The target is a DUF4387 domain-containing protein from Pseudomonadota, possibly a single domain of it, and the binder is a nanobody.

Target sequence: MSTLGEVASHIRSKNAGPFWLTIDVFLPDAASFEKVCAQLSTDEVARRLGAAPASVRRFEIADLAVIKFSLPRPAVQGSVADRDMHGASFALLIGDIELEAG

Starting nanobody: EVQLVESGGGLVQPGGSLRLSCAASGRSISTYIMAWYRQAPGKGRELVAGISIGGYTDYADSVKGRFTISRDNAKNTLYLQMNSLRPEDTAVYYCAAISIERLYRGKSRGGEFQYWGQGTLVTVSS

Co-folded model of the target and the binder:
Amino acid sequence: MSTLGEVASHIRSKNAGPFWLTIDVFLPDAASFEKVCAQLSTDEVARRLGAAPASVRRFEIADLAVIKFSLPRPAVQGSVADRDMHGASFALLIGDIELEAG
Amino acid sequence: EVQLVESGGGLVQPGGSLRLSCAASGRSISTYIMAWYRQAPGKGRELVAGISIGGYTDYADSVKGRFTISRDNAKNTLYLQMNSLRPEDTAVYYCAAISIERLYRGKSRGGEFQYWGQGTLVTVSS
């Protein structure tokens, strides 16, 4: 049983404007990319992020071996509730997701 | 309940090193996602480094290659090794934790750490 953080070469979260987040999962090669695309549940990503599943969009960018998630920020950038001004902490929430076998 | 106390801050010259410690009590840190944040005067609080329960680490671009986060579950302590320090690293550094149980049960919002230390000041100046 592998976790997303063990298989990915890097997971990066960042702001996409003040209302949105993106999370990029970089895979080391095309084979790992295809495997993670098959094994990673978008619903589990949403649960780890505290987001409604319907609010999370997934894009699979095969040429770059990247899986991208786009979702609304839980707290608007720059608001009093925003304790992560760069939107960086969200990658830590998904790194331990266990990939589905087979 | 976990309580977090940071230590190891101080005055250091550019190019120097410091090791910050975050001693936890009340609960084992082995079940928490842990992070170091910093806040410079007049700026927002920003993530410096984080470590997941399974050992995935992430770093702000500005510190990558210079800082190393680690944890010692036997000592219930989180560490931040800071090398090649620069004046822009001057800030109050905070230890933070979020419980995996609350994440799985949907009781925490994404990105909101629940437990915070009081901070330790790091000043990088000649």
């Amino acid at each position: 049983m592998s976790t997303l953080g063990e298989v990915a070469s890097h997971i990066r979260s960042k702001n996409a404007g003040p209302f949105w987040l993106t999370i990029d999962v970089f895979l080391p090669d095309a084979a790992s990319f295809e495997k993670v695309c098959a094994q990673l549940s978008t619903d589990e990503v949403a649960r780890r992020l505290g987001a409604a599943p319907a609010s999370v969009r997934r894009f699979e960018i095969a040429d770059l071996a990247v899986i991208k998630f786009s979702l609304p920020r839980p707290a608007v950038q720059g608001s009093v509730a925003d304790r992560d001004m760069h939107g960086a902490s969200f990658a830590l929430l998904i790194g331990d997701i266990e990939l589905e076998a087979g | 309940e976990v309580q977090l106390v940071e230590s190891g801050g101080g005055l250091v010259q550019p190019g120097g090193s410091l090791r910050l410690s975050c001693a936890a009590s009340g609960r084992s840190i082995s079940t928490y996602i842990m992070a170091w944040y910093r806040q410079a005067p007049g700026k927002g609080r920003e993530l410096v480094a984080g470590i997941s329960i399974g050992g995935y680490t992430d770093y702000a671009d500005s510190v990558k290659g210079r800082f190393t986060i680690s944890r010692d579950n036997a000592k219930n302590t989180l560490y931040l090794q800071m090398n090649s320090l620069r004046p822009e690293d001057t800030a109050v550094y905070y230890c933070a934790a979020i419980s995996i149980e609350r994440l799985y049960r949907g009781k925490s919002r994404g990105g909101e750490f629940q437990y915070w230390g009081q901070g330790t000041l790091v000043t990088v100046s000649s």

The site centres on a target helix carrying S89, F90, L92 and L93. Around it lie D96, a patch at G5 and I11, the basic pair R47 and R48, and a loop from R83 to H86. Numbering is sequential along each chain and follows no antibody scheme.

All structures and outcomes here are computed predictions, not laboratory measurements. Each round mutates the working design, the best so far, and is compared with it.

## Round 1: I33N, G54F, Y56W

Binder I33 in CDR1 rests on target L92 and L93. In CDR2, the G54 backbone hydrogen-bonds to target D96, while Y56 lies against target G5, I11 and L92 and bonds to the I11 backbone. Together the mutations are predicted to weaken binding greatly and are dropped. No reliable pose emerges, so the cause stays open.

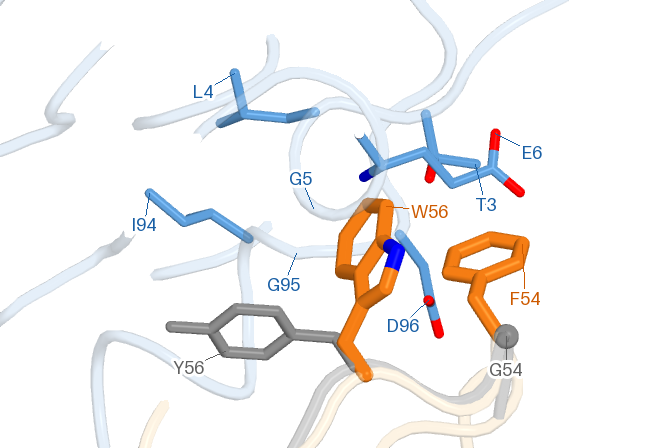
Y56W and G54F overlaid on the earlier pose near target G5 and D96, with old side chains gray, new ones orange and target residues blue. Only one of the repeated predictions is pictured each time, with dashes for its possible hydrogen bonds; a bond that most other predictions lack is treated as absent in the text.

## Round 2: L103I

In CDR3, L103 leans on target L93. Isoleucine is predicted to strengthen binding and is kept. It only grazes target R47 to G50 and L93, but binder R109 and F113 now reach target P74 and S89, respectively, while binder L47 leaves S89. The benefit may come from how the loop settles.

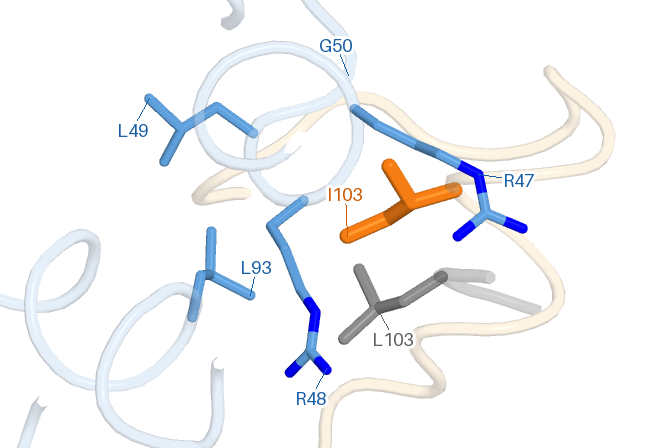
L103I beside target R47, R48, L49 and L93.

## Round 3: G54N

Binder G54 meets target D96 through its backbone. Asparagine leaves predicted binding about the same and is not adopted. The hydrogen bond survives, and added packing against D96 apparently contributes little.

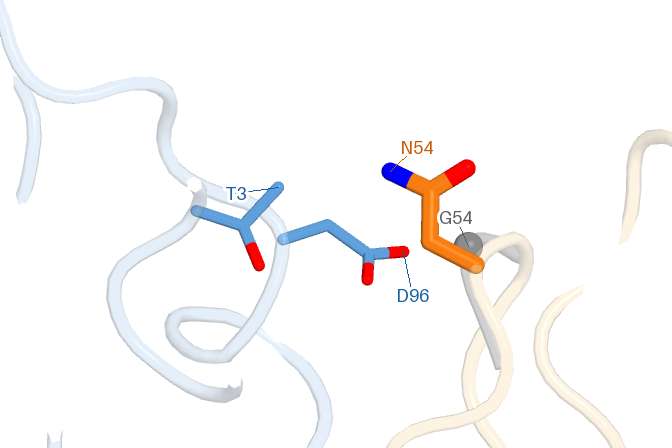
G54N with target T3 and D96.

## Round 4: Y104R

Y104 in CDR3 touches target R47 and hydrogen-bonds to R48. Predicted binding holds level with arginine, so tyrosine stays. The new residue's backbone bonds to target R47, but its positive charge sits near R48, perhaps cancelling the gain.

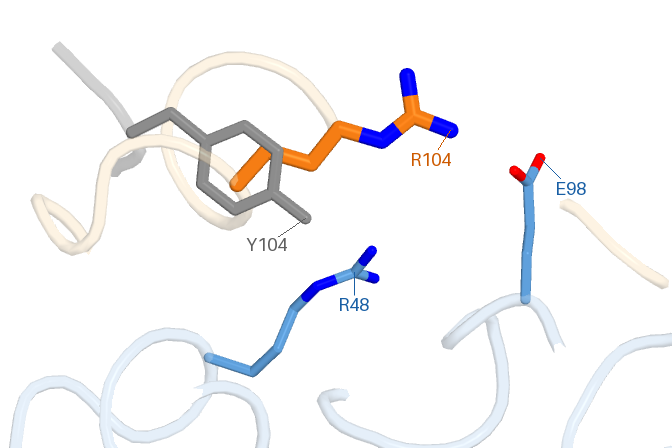
Y104R near target R48 and E98, with the old binder overlaid on the new pose.

## Round 5: G111D

G111 in CDR3 only brushes target D84, S89, F90 and L93. Aspartate is predicted to weaken binding and is discarded. It does contact F90, but losing glycine's flexibility or placing an acid near D84 may cost more.

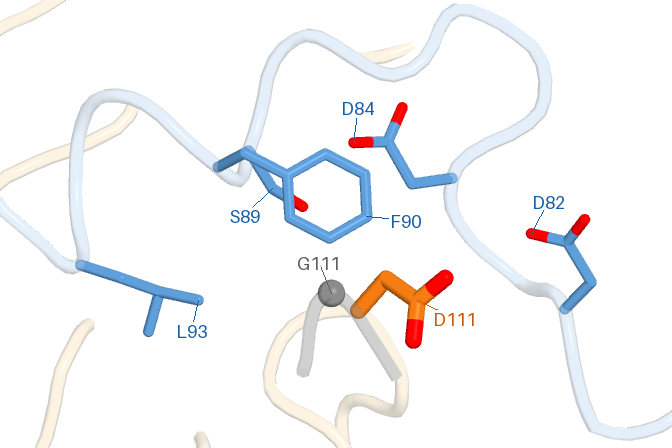
G111D among target D84, S89, F90 and L93.

## Round 6: S52Y, I53V, Y56F

Binder S52 and the I53 backbone hydrogen-bond to target D96, and binder Y56 to the backbone of target I11. The prediction is much weaker binding, and nothing carries forward. There is no dependable pose. Crowding at 52 or the missing hydroxyl at 56 could contribute, but neither is isolated.

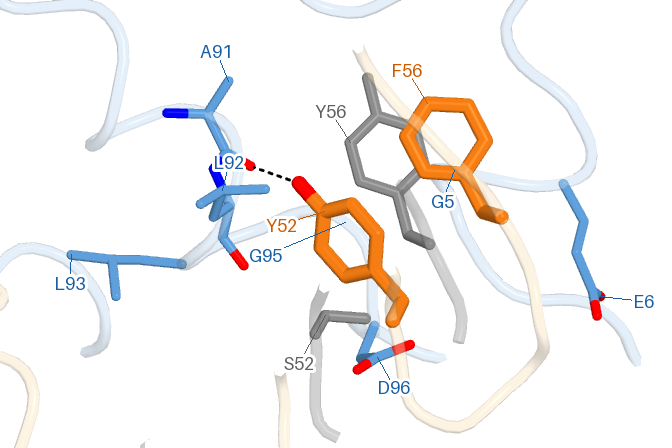
Y56F and S52Y near target G5, L92 and D96.

## Round 7: G50Y

Binder G50 in CDR2 makes marginal contact with target L92. Tyrosine is predicted to weaken binding sharply, so glycine remains. The complex cannot be placed with confidence, plausibly because a ring has no room against the helix.

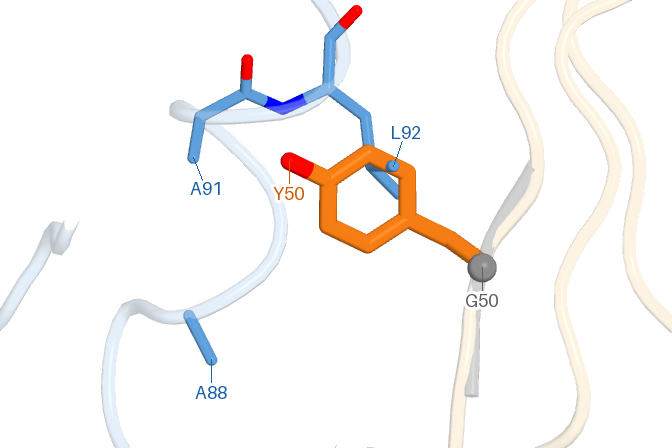
G50Y overlaid on the earlier pose by target A88, A91 and L92.

## Round 8: I51V, Y104F, G111D

Binder I51 in CDR2 skims target L92, binder Y104 engages target R47 and R48, and binder G111 lies near target F90. This combination is predicted to weaken binding and is set aside. F104 lies against both arginines, but the pose shifts and binder G110 loses its backbone bond to target L49. D111, now without a stable contact, is a likely contributor given round 5.

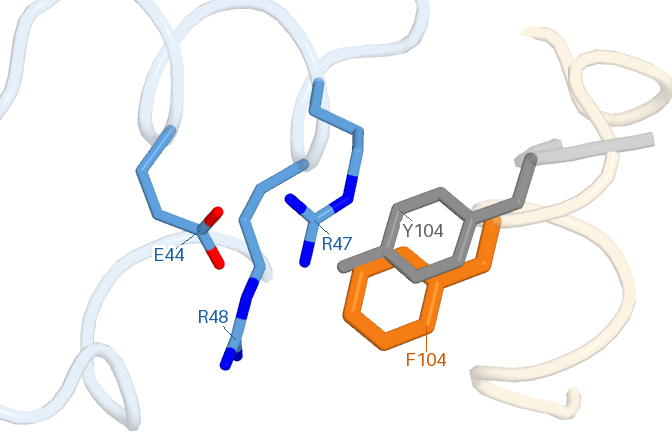
Y104F with target E44, R47 and R48.

## Round 9: I33Y, Y56W, Y104W

Binder I33 covers target L92 and L93, binder Y56 spans target G5, I11, L92 and G95, and binder Y104 meets the arginine pair. Enlarging all three is predicted to weaken binding severely, and the working design stands. Y33 adds a hydrogen bond to target D96, but W56 retains only G95, and W104 touches R48 without bonding to it. The combined bulk may fit poorly.

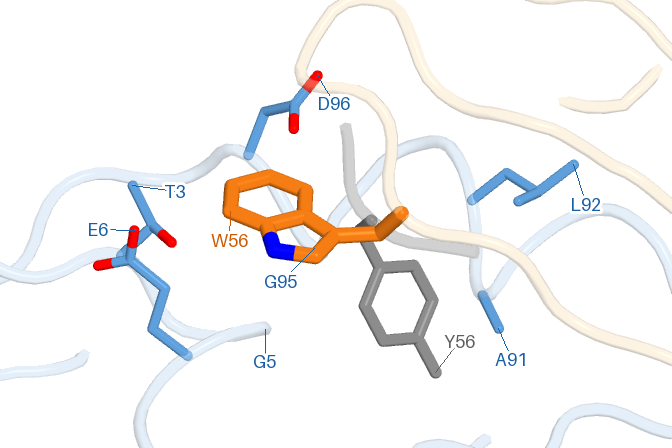
Y56W near target G5, L92, G95 and D96.

## Round 10: Y104L

Binder Y104 still rests on target R47 and bonds to R48. With leucine, binding is predicted to strengthen, and the mutation joins the working design. L104 keeps the R47 contact without the hydrogen bond, while binder I100 comes against target R48. A smaller side chain may let its neighbours approach.

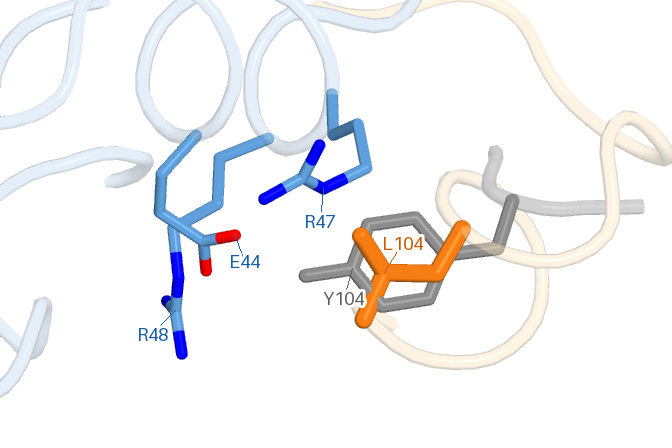
Y104L beside target E44, R47 and R48.

## Round 11: Y56D

Binder Y56 sits against target G5, I11 and L92 and bonds to the I11 backbone. Aspartate is predicted to weaken binding drastically and is rejected. No trustworthy pose results. Trading a ring for a short acid probably strips packing and adds charge near target E6 and D96.

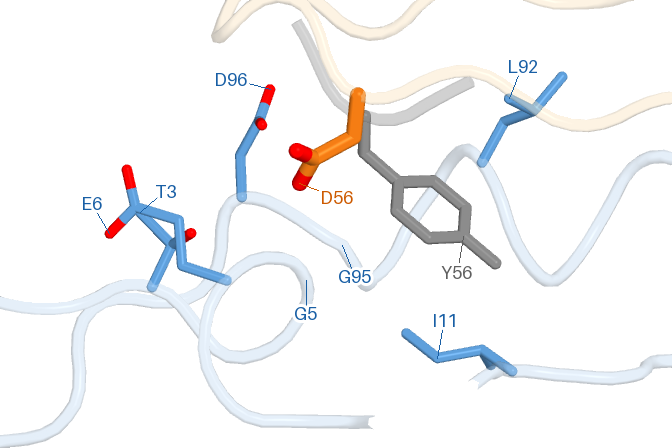
Y56D overlaid on the earlier pose near target G5, E6, I11 and D96.

## Round 12: I53T

Binder I53 bonds to target D96 through its backbone. Threonine makes little difference to predicted binding and is not retained. Its hydroxyl also bonds to D96, perhaps merely replacing an interaction with water.

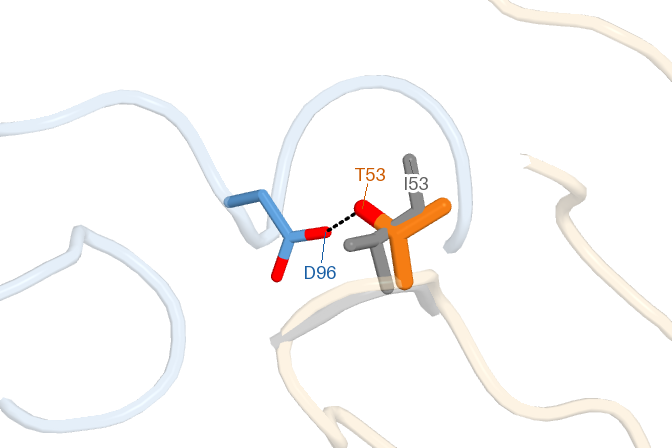
I53T next to target D96.

## Round 13: G110D

G110 in CDR3 forms a backbone-to-backbone hydrogen bond with target L49. A large weakening of binding is predicted, so glycine stays. The pose is too uncertain to read, but this close approach may require a residue with no side chain.

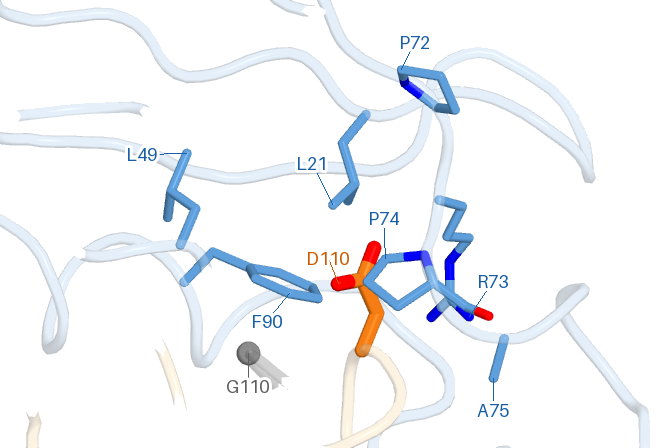
G110D overlaid on the earlier pose among target L49, P74 and F90.

## Round 14: S52T, D58T, L104K

Binder S52 bonds to target D96, D58 in CDR2 lightly touches the target around I11 and L92, and binder L104 contacts target R47. The set is predicted to strengthen binding, and all three are kept. Both threonines settle on target L92, with position 52 giving up its D96 bond. K104 bonds to target R47 through its backbone and lies along R48 despite their like charges. Framework Y37 and R45 gain hydrogen bonds to target S89 and M85, respectively. New packing on L92 may help, but no single mutation can be credited.

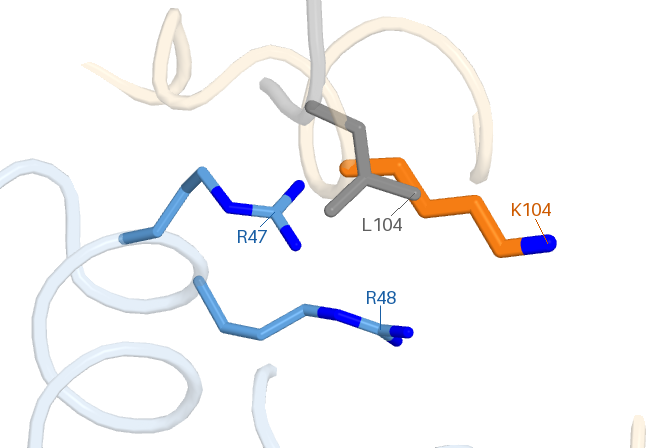
L104K by target R47 and R48, with the old binder overlaid on the new pose.

## Round 15: S108I

S108 in CDR3 hydrogen-bonds to the backbone of target R48. Predicted binding is essentially unchanged, and serine remains. Isoleucine rests on target L49 instead, apparently an even trade.

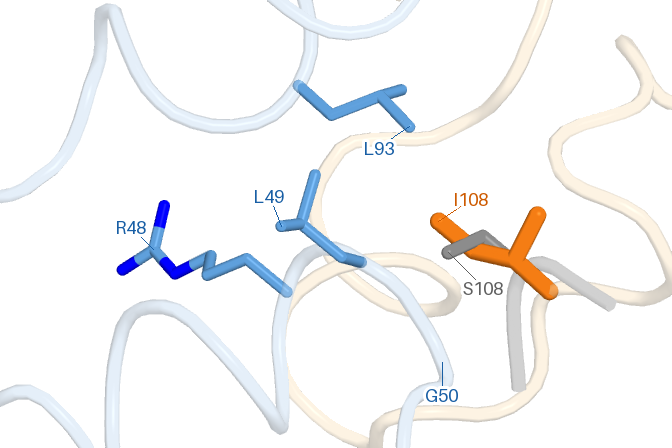
S108I near target R48, L49 and L93.

## Round 16: Y56W

Binder Y56 now touches target G5 and I11 and still bonds to the I11 backbone. Tryptophan is predicted neither to strengthen nor to weaken binding appreciably, and is not adopted. It loses the bond but extends to target A91 and L92, which may compensate. Y56W therefore need not explain rounds 1 and 9, although its neighbours have since changed.

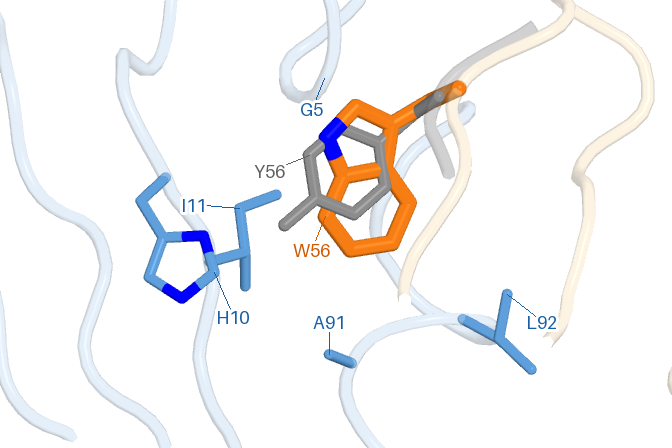
Y56W among target G5, I11, A91 and L92.

## The resulting design

The best design carries S52T, D58T, L103I and Y104K. It is predicted to bind far better than the start, with moderate confidence in the modelled interface.

Final sequence: EVQLVESGGGLVQPGGSLRLSCAASGRSISTYIMAWYRQAPGKGRELVAGITIGGYTTYADSVKGRFTISRDNAKNTLYLQMNSLRPEDTAVYYCAAISIERIKRGKSRGGEFQYWGQGTLVTVSS

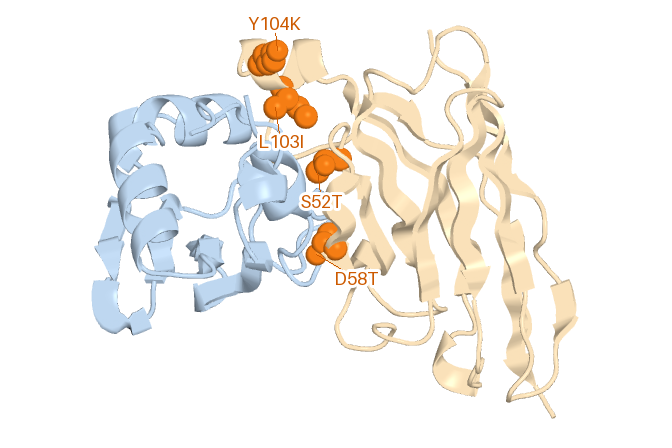
The final complex, with the target pale blue, the binder pale orange and the mutated side chains as orange spheres.

## What this target wants

The predictions favor modest side chains around target L92 and L93, supplied by binder I33, L47, T52, T58 and I103. Binder position 56 suits tyrosine or tryptophan against target G5 and I11. The binder backbone at 53 and 54 holds target D96, and extra side-chain contacts there bring no clear gain. Beside target R47 and R48, binder position 104 does well with leucine, or with lysine in the company of T52 and T58. Framework Y37, R45, E46 and W116 engage the target from R83 to S89, and binder E112 forms a salt bridge with R83, though none of these positions is tested by mutation.

The predictions also favor keeping glycine at binder 50, 110 and 111. They disfavor tyrosine at 50, aspartate at 56, 110 or 111, and introducing several new aromatic side chains at once in CDR1 and CDR2.